# A minibinder along a strand of nitrogen regulatory protein P-II

A tyrosine on a β-strand marks this site on bacterial nitrogen regulatory protein P-II, offering a binder both a backbone to pair with and an aromatic ring to lean against.

Target sequence: METVKRIEIIVNYVELSKILEGLEKSGVQGYTIIRDVAGKSDHGHHSQDLAVTMLDNVYILAFCKPERIDRIAANIGVVLNRYGGSCFISDSMELPTTRCVGRQ

Starting minibinder, 93 residues: GPLREGDTVRLPIRIRGKESEFSQKLASPENIINMAQRMVAQLQILFDPEAPRTQAVVARFQRAIAALNLGDLSEAVRTLQRDFRRAVRELEQ

Predicted complex (target, then binder):
């Protein structure tokens, strides 16, 4: 069982390609993109967002080894500083697996 | 054709009105497990992680991940996708 870093990024959809490029340049080989296609948001504020759902933001999930974090922060931080958004990094545990099962 | 080392797997799926795309480069067979762990995380993002039903479905899915045959990349991905879609269906009901 190894410690990995969980990376959660929330940005406006129009910046998605820049975030993915930054992750790929940092050596991140896998991610998941999650976006609302329809749903509730803060609809109580009539004057600001009457008929529009909050479909502009995307959530990106990735995991990486701890030593990759400095590179990710450098490449992603530039985008977040310029265009806004959030990045949350936390510790996580990788589930152990048995490779022998598949080789038989 | 069959999946090979270096291929990228892309899995689009819609869950509870949210569009998701899992993207994973297979530099090694173990990268399938990395994608599977993100599927677990997504179930916990989109469903109530404190609900006993969510916990039971996630636990069963985690056992299925541990049983994947990583000796056949195409079959492992196919099996993982099928098991994930089953978990999603159960939680959406």
């Amino acid at each position: 069982m190894e410690t990995v870093k969980r990376i959660e990024i929330i940005v406006n959809y129009v910046e998605l390609s820049k975030i993915l490029e930054g992750l790929e340049k940092s050596g991140v080989q896998g991610y998941t993109i999650i976006r609302d296609v329809a749903g509730k948001s803060d609809h109580g504020h009539h004057s600001q967002d009457l008929a529009v759902t909050m479909l502009d933001n995307v959530y990106i999930l990735a995991f990486c080894k701890p030593e990759r974090i400095d590179r990710i922060a450098a490449n992603i931080g530039v985008v977040l500083n310029r265009y806004g958004g959030s990045c949350f990094i936390s510790d996580s545990m990788e589930l152990p697996t048995t490779r022998c099962v598949g080789r038989q | 054709g069959p999946l090979r080392e270096g291929d990228t797997v892309r899995l689009p799926i819609r869950i509870r009105g949210k569009e998701s795309e899992f993207s994973q480069k297979l530099a090694s067979p173990e990268n399938i497990i990395n994608m599977a762990q993100r599927m677990v995380a997504q179930l916990q993002i989109l469903f109530d992680p404190e609900a006993p039903r969510t916990q039971a479905v996630v636990a069963r899915f985690q056992r299925a991940i541990a049983a994947l045959n990583l000796g056949d990349l195409s079959e492992a991905v196919r099996t993982l996708q099928r098991d994930f879609r089953r978990a999603v269906r159960e939680l959406e009901q």

All structures and outcomes here are computed, with each swap judged from a predicted interface and nothing measured.

At the start, the binder's second strand pairs with the target's backbone at Q29, Y31, I33 and R35, while its first helix lies across the neighboring sheet. Each variant is made from the template, the best design so far. Target residues are always labelled as such; the rest belong to the binder.

## The paired strand and its surroundings

The first variant combines S20V and A66S. S20, on the second strand, only grazes target I33 and I34, and A66, on the second helix, grazes target T98. The pair ranks better and becomes the template. V20 now packs against target I34, S66 brushes target R99, and R14 gains contact with target V37. Valine suits a strand and a hydrophobic neighbor, though this variant alone cannot assign the credit.

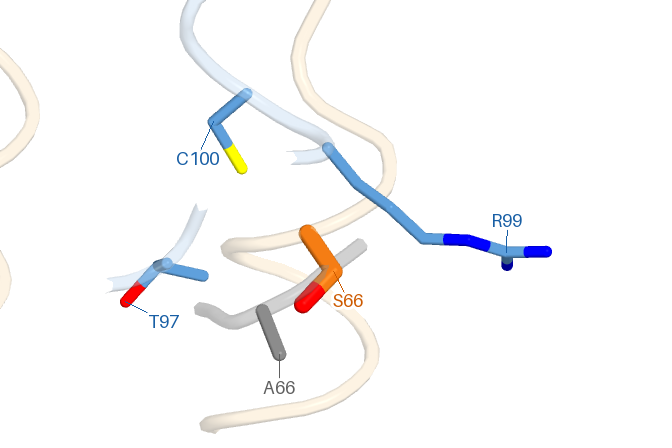
A66S near target T97, R99 and C100, with the old side chain gray, the new one orange and target residues blue. In every panel, a dashed line is a polar contact in that particular model; only those that persist from model to model count as bonds in the text.

S66A reverses one of those swaps, removing the hydroxyl from a serine in faint contact with target R99. The ranking is about the same, and the template keeps S66. The restored alanine just reaches target C100. Since the advantage survives without the serine, it most likely comes from V20.

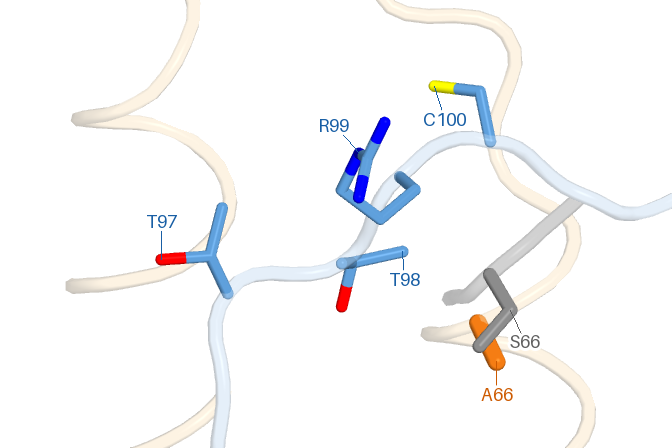
S66A beside target T97, T98, R99 and C100.

S23V changes a strand residue that shares a backbone hydrogen bond with target Y31 and also rests against it. The swap is predicted to be advantageous and is carried forward. V23 keeps both interactions, so no new contact explains the gain. Plausibly, its β-branched side chain steadies the strand and offers the tyrosine a more hydrophobic surface.

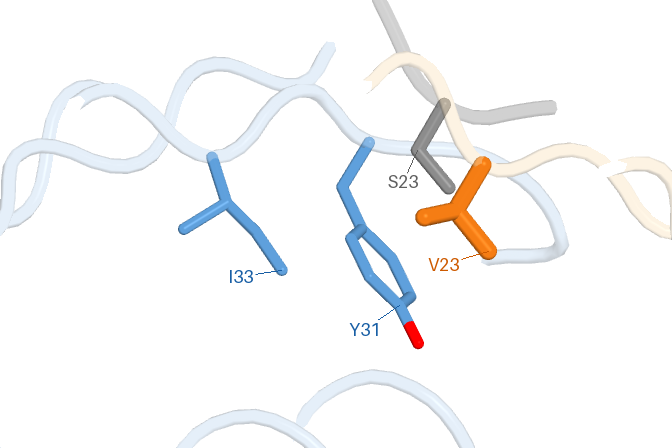
S23V with target Y31 and I33.

A27E and D48R alter two loop positions. A27 lightly touches target Q29, while D48 has no lasting target contact. This variant ranks worse and is set aside. E27 packs against target Q29 and hydrogen-bonds to it, which does not account for the decline. Either swap might disturb a loop's shape or the local charge balance.

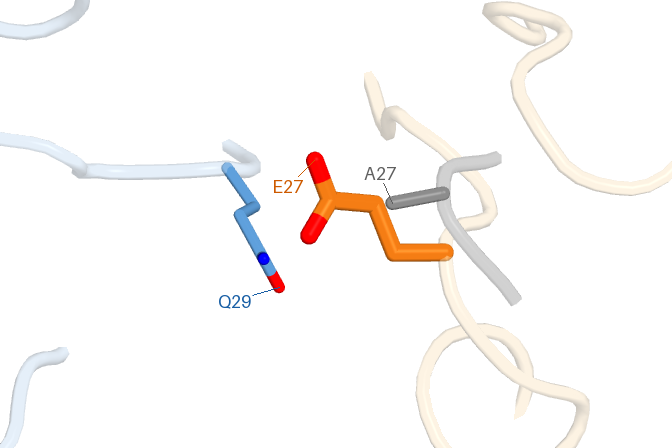
A27E next to target Q29.

E21M replaces a strand glutamate whose link to the target is a backbone hydrogen bond with target I33. It is predicted to be tolerated, leaving the template unchanged. M21 makes the same bond, suggesting that the main chain does the work here.

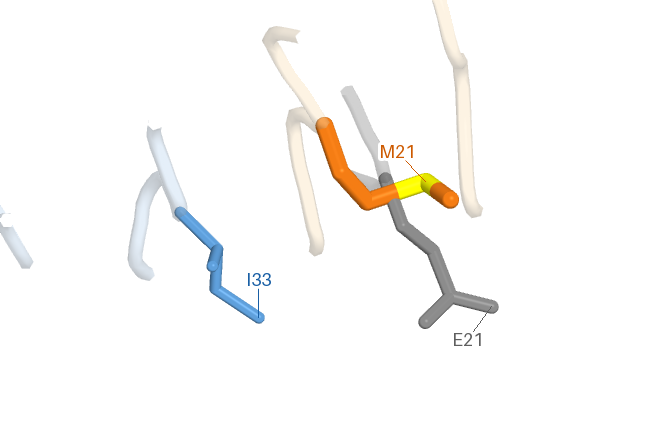
E21M alongside target I33.

S66A returns, now on the template containing V23, where S66 makes no persistent target contact. The ranking holds level, and S66 stays. Alanine finds no steady partner either, as expected of a position on the fringe of the interface.

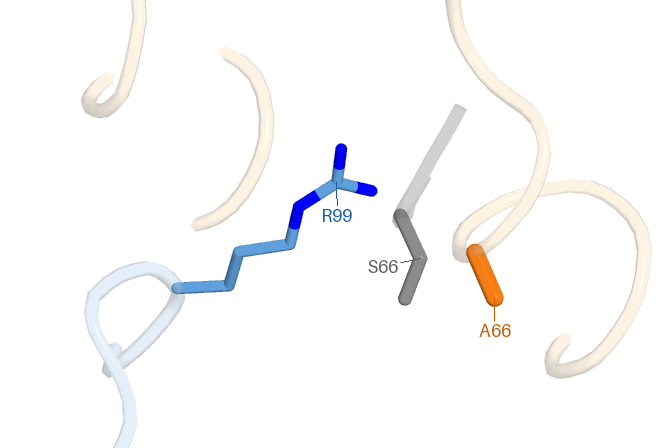
S66A with target R99.

## The first helix and the middle of the strand

K25I and R38Q come together. K25, on the second strand, lies against target Q29 and pairs with its backbone. R38, on the first helix, packs against target G30, Y31 and F63, and hydrogen-bonds to target T32 and the backbone of target Y31. The combination is predicted to be severely damaging and is dropped. The binder can no longer be placed reliably, so there are no new contacts to read. Glutamine may be too short to maintain the arginine's network, but a contribution from K25I cannot be excluded.

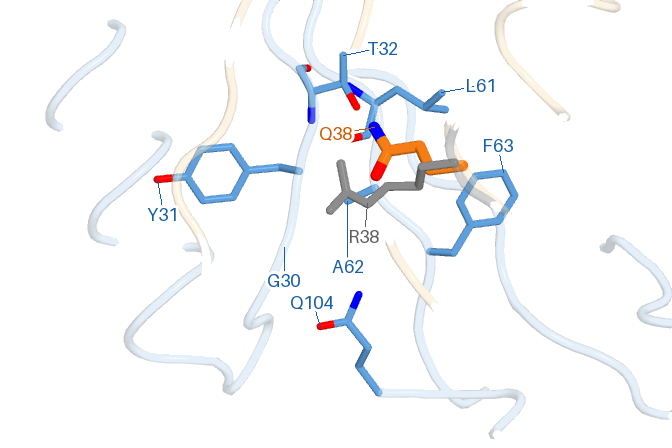
R38Q laid onto the template's pose, with target G30, Y31, T32, L61 and F63.

I45R puts a charge on the first helix, where I45 skims target R6, Y59 and L61. The variant ranks about even, so I45 remains. R45 packs against target Y59, while A41 loses its contact with target F63. The gain and loss may offset each other.

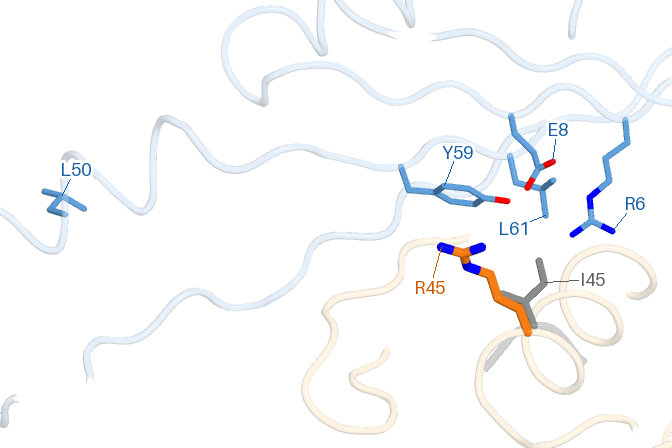
I45R among target R6, E8, L50, Y59 and L61.

E21Q removes the charge from the strand residue paired with target I33. The swap is predicted to be neutral and is not adopted. Q21 preserves the backbone bond, and the negative charge appears dispensable.

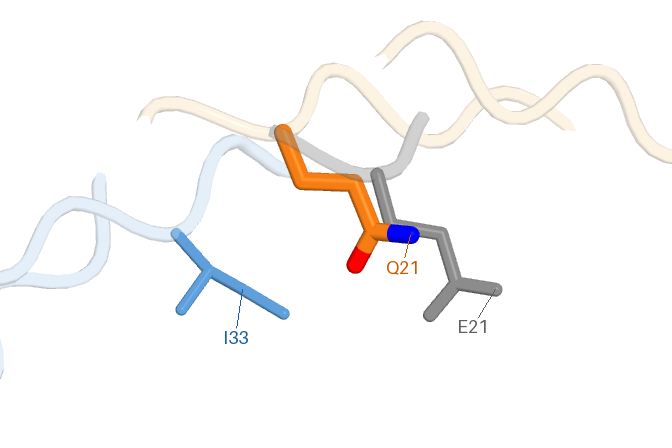
E21Q beside target I33.

E21T tries a shorter, β-branched residue in place of the same glutamate, opposite target I33. The ranking hardly moves, and E21 stays. The backbone bond again persists. Threonine generally favors strands, so strand preference alone seems insufficient to improve this position.

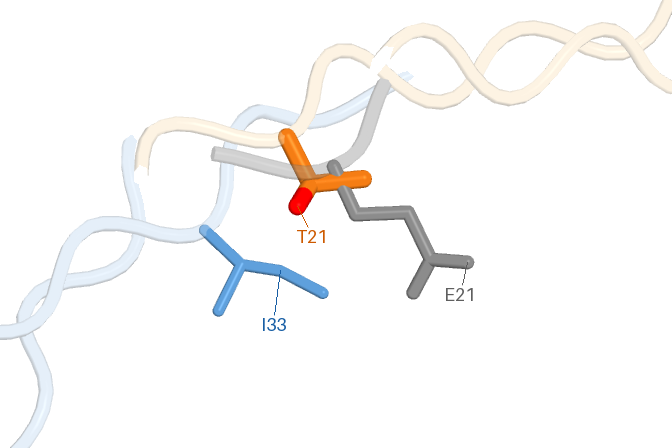
E21T opposite target I33.

F22G removes the aromatic side chain that rests on target T32 from the middle of the strand. The variant ranks far worse and is discarded, with no dependable bound arrangement predicted. As a single swap, it ties the loss to position 22. Glycine probably both leaves a packing gap and loosens the strand that must align with the target.

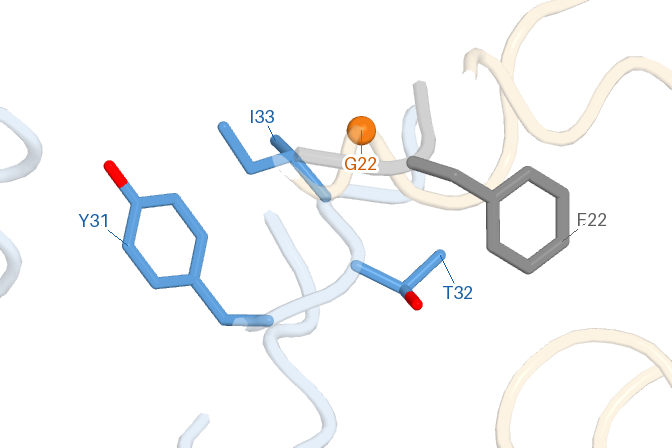
F22G laid onto the template's pose, with target Y31, T32 and I33.

V23M is paired with E30N. V23 contacts target Y31 through packing and a backbone bond, while E30, on the first helix, has no steady partner in this template. The pair is predicted to be tolerated, and neither swap is kept. M23 retains both interactions and also reaches target G30, and N30 packs against target C100 and bonds to its backbone. Elsewhere, R38 gains contact with target L61, Q42 with target T32, and I45 with target Y59. These additions bring no clear benefit, though the result is compatible with position 23 accepting different hydrophobic side chains.

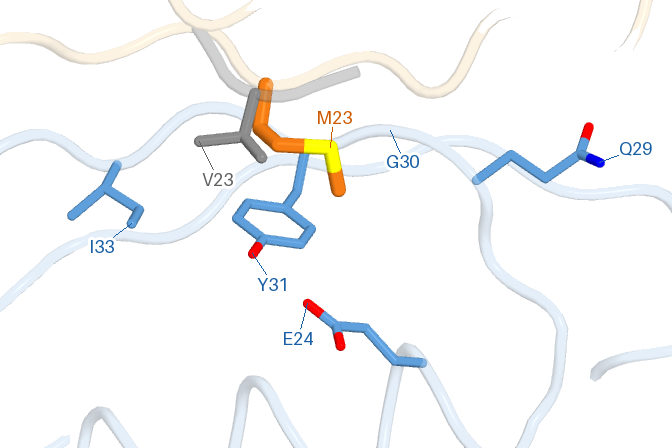
V23M with target E24, Q29, G30, Y31 and I33.

N31Q lengthens an amide on the first helix that brushes target Q29. The ranking is essentially unchanged, and the template stands. Q31 has no stable target contact, and Q24 loses its hydrogen bond to the backbone of target Q29. Both interactions probably contribute little.

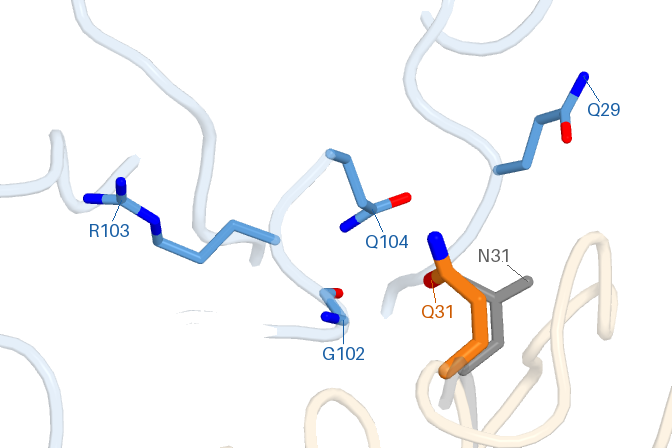
N31Q near target Q29, G102, R103 and Q104.

## The binder's hairpin beside target V37

R14P places proline in the first strand, where R14 leans on target V37. It is predicted to be tolerated but is not carried forward. P14 gives up the contact, suggesting that this packing is optional. Proline often disrupts strands, and the contacts do not explain why it passes here.

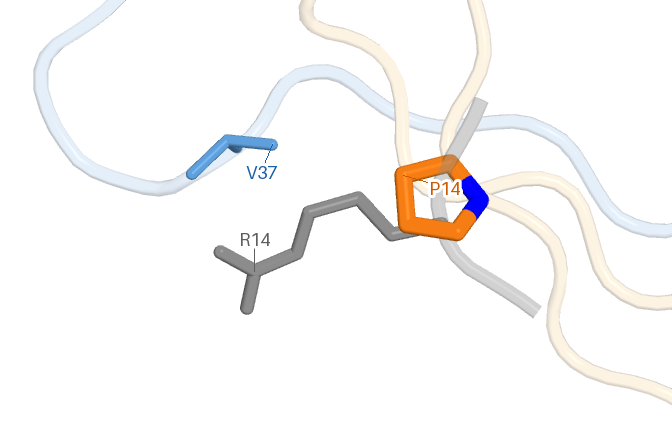
R14P beside target V37.

R14Y and G17I change both that arginine, which touches target V37, and the loop glycine that shares a backbone hydrogen bond with the same target residue. The variant ranks far worse and is left behind. Its prediction yields no trustworthy placement on the target. Glycine can adopt turn geometries that isoleucine resists, and position 14 accepts proline, so G17I is the likelier cause. However, neither swap is tested alone.

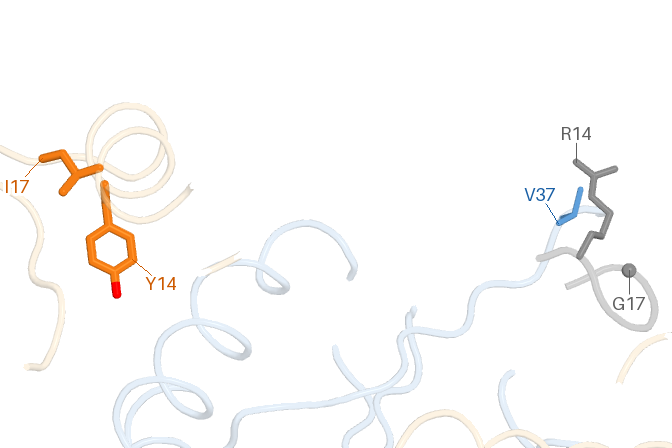
G17I and R14Y laid onto the template's pose, with target V37.

## The target's sheet face and adjoining loop

Q42V shortens a polar residue on the first helix that packs against target I34. The swap is predicted to be strongly advantageous and enters the template. V42 itself only grazes target T32 and I34, but the helix gains contacts elsewhere: N34 bonds to the backbone of target F63, Q37 packs against that residue, and R38 reaches target L61. A41 loses its contact with target F63. A small hydrophobic side chain may let the helix settle better on the sheet while avoiding the burial of an amide.

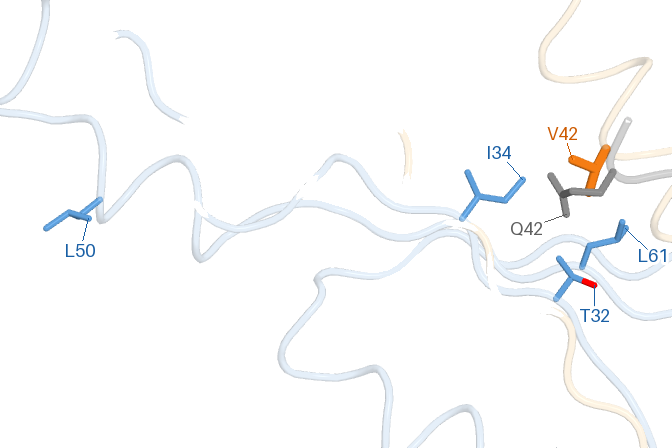
Q42V with target T32, I34, L50 and L61.

Q24S trims a strand residue that hydrogen-bonds to the backbone of target Q29. The variant ranks level with the template, which keeps Q24. S24 only skims target Q29 and G30, while Q37 gains a bond to the backbone of target M93 and A41 regains contact with target F63. The lost bond appears minor or readily offset.

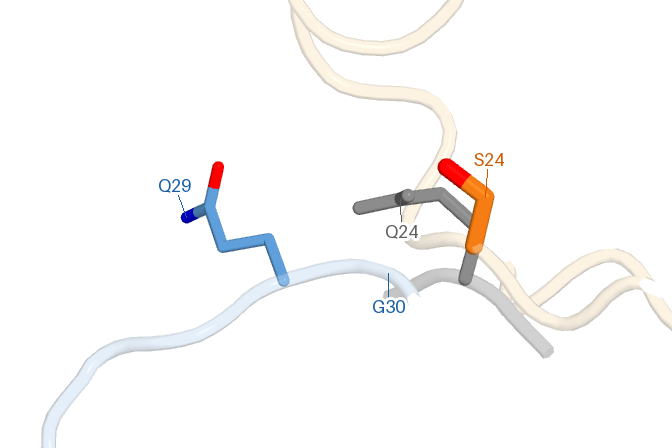
Q24S next to target Q29 and G30.

## The whole interface

The best design carries S20V, S23V, Q42V and A66S, the last apparently a passenger. It ranks far better than the start, and its interface is predicted with confidence.

Final sequence: GPLREGDTVRLPIRIRGKEVEFVQKLASPENIINMAQRMVAVLQILFDPEAPRTQAVVARFQRAISALNLGDLSEAVRTLQRDFRRAVRELEQ

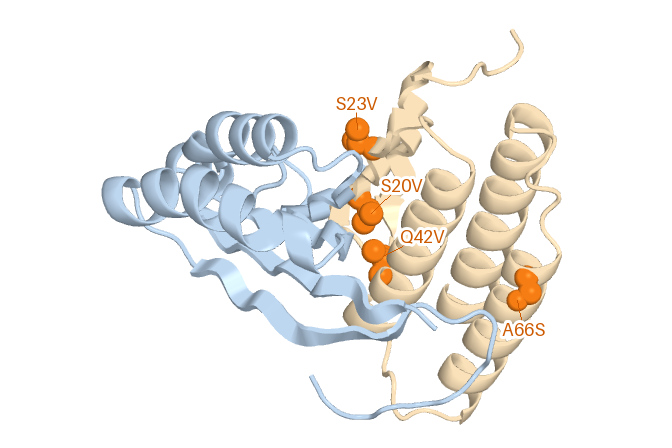
The final complex, with the target pale blue, the binder pale orange and side chains that differ from the start as orange spheres.

The predictions favor a binder whose backbone, from G17 to K25, pairs with the target stretch from V37 back to Q29. Along it, they prefer hydrophobic side chains to serine at position 20, against target I34, and position 23, against target Y31. Phenylalanine at 22, over target T32, is far preferable to glycine. Position 21 accepts charged, polar and hydrophobic residues alike.

On the first helix, the predictions favor a compact hydrophobic residue at 42. They also support keeping arginine at 38 and glycine in the loop at 17, although both inferences rest on double swaps. The changes to avoid are stripping the ring from F22 and the pairs K25I with R38Q, R14Y with G17I and, less severely, A27E with D48R. Extra contacts at the rim do not by themselves improve the ranking; the predicted gains come from small hydrophobic side chains on the paired strand and on the helix facing the target's sheet.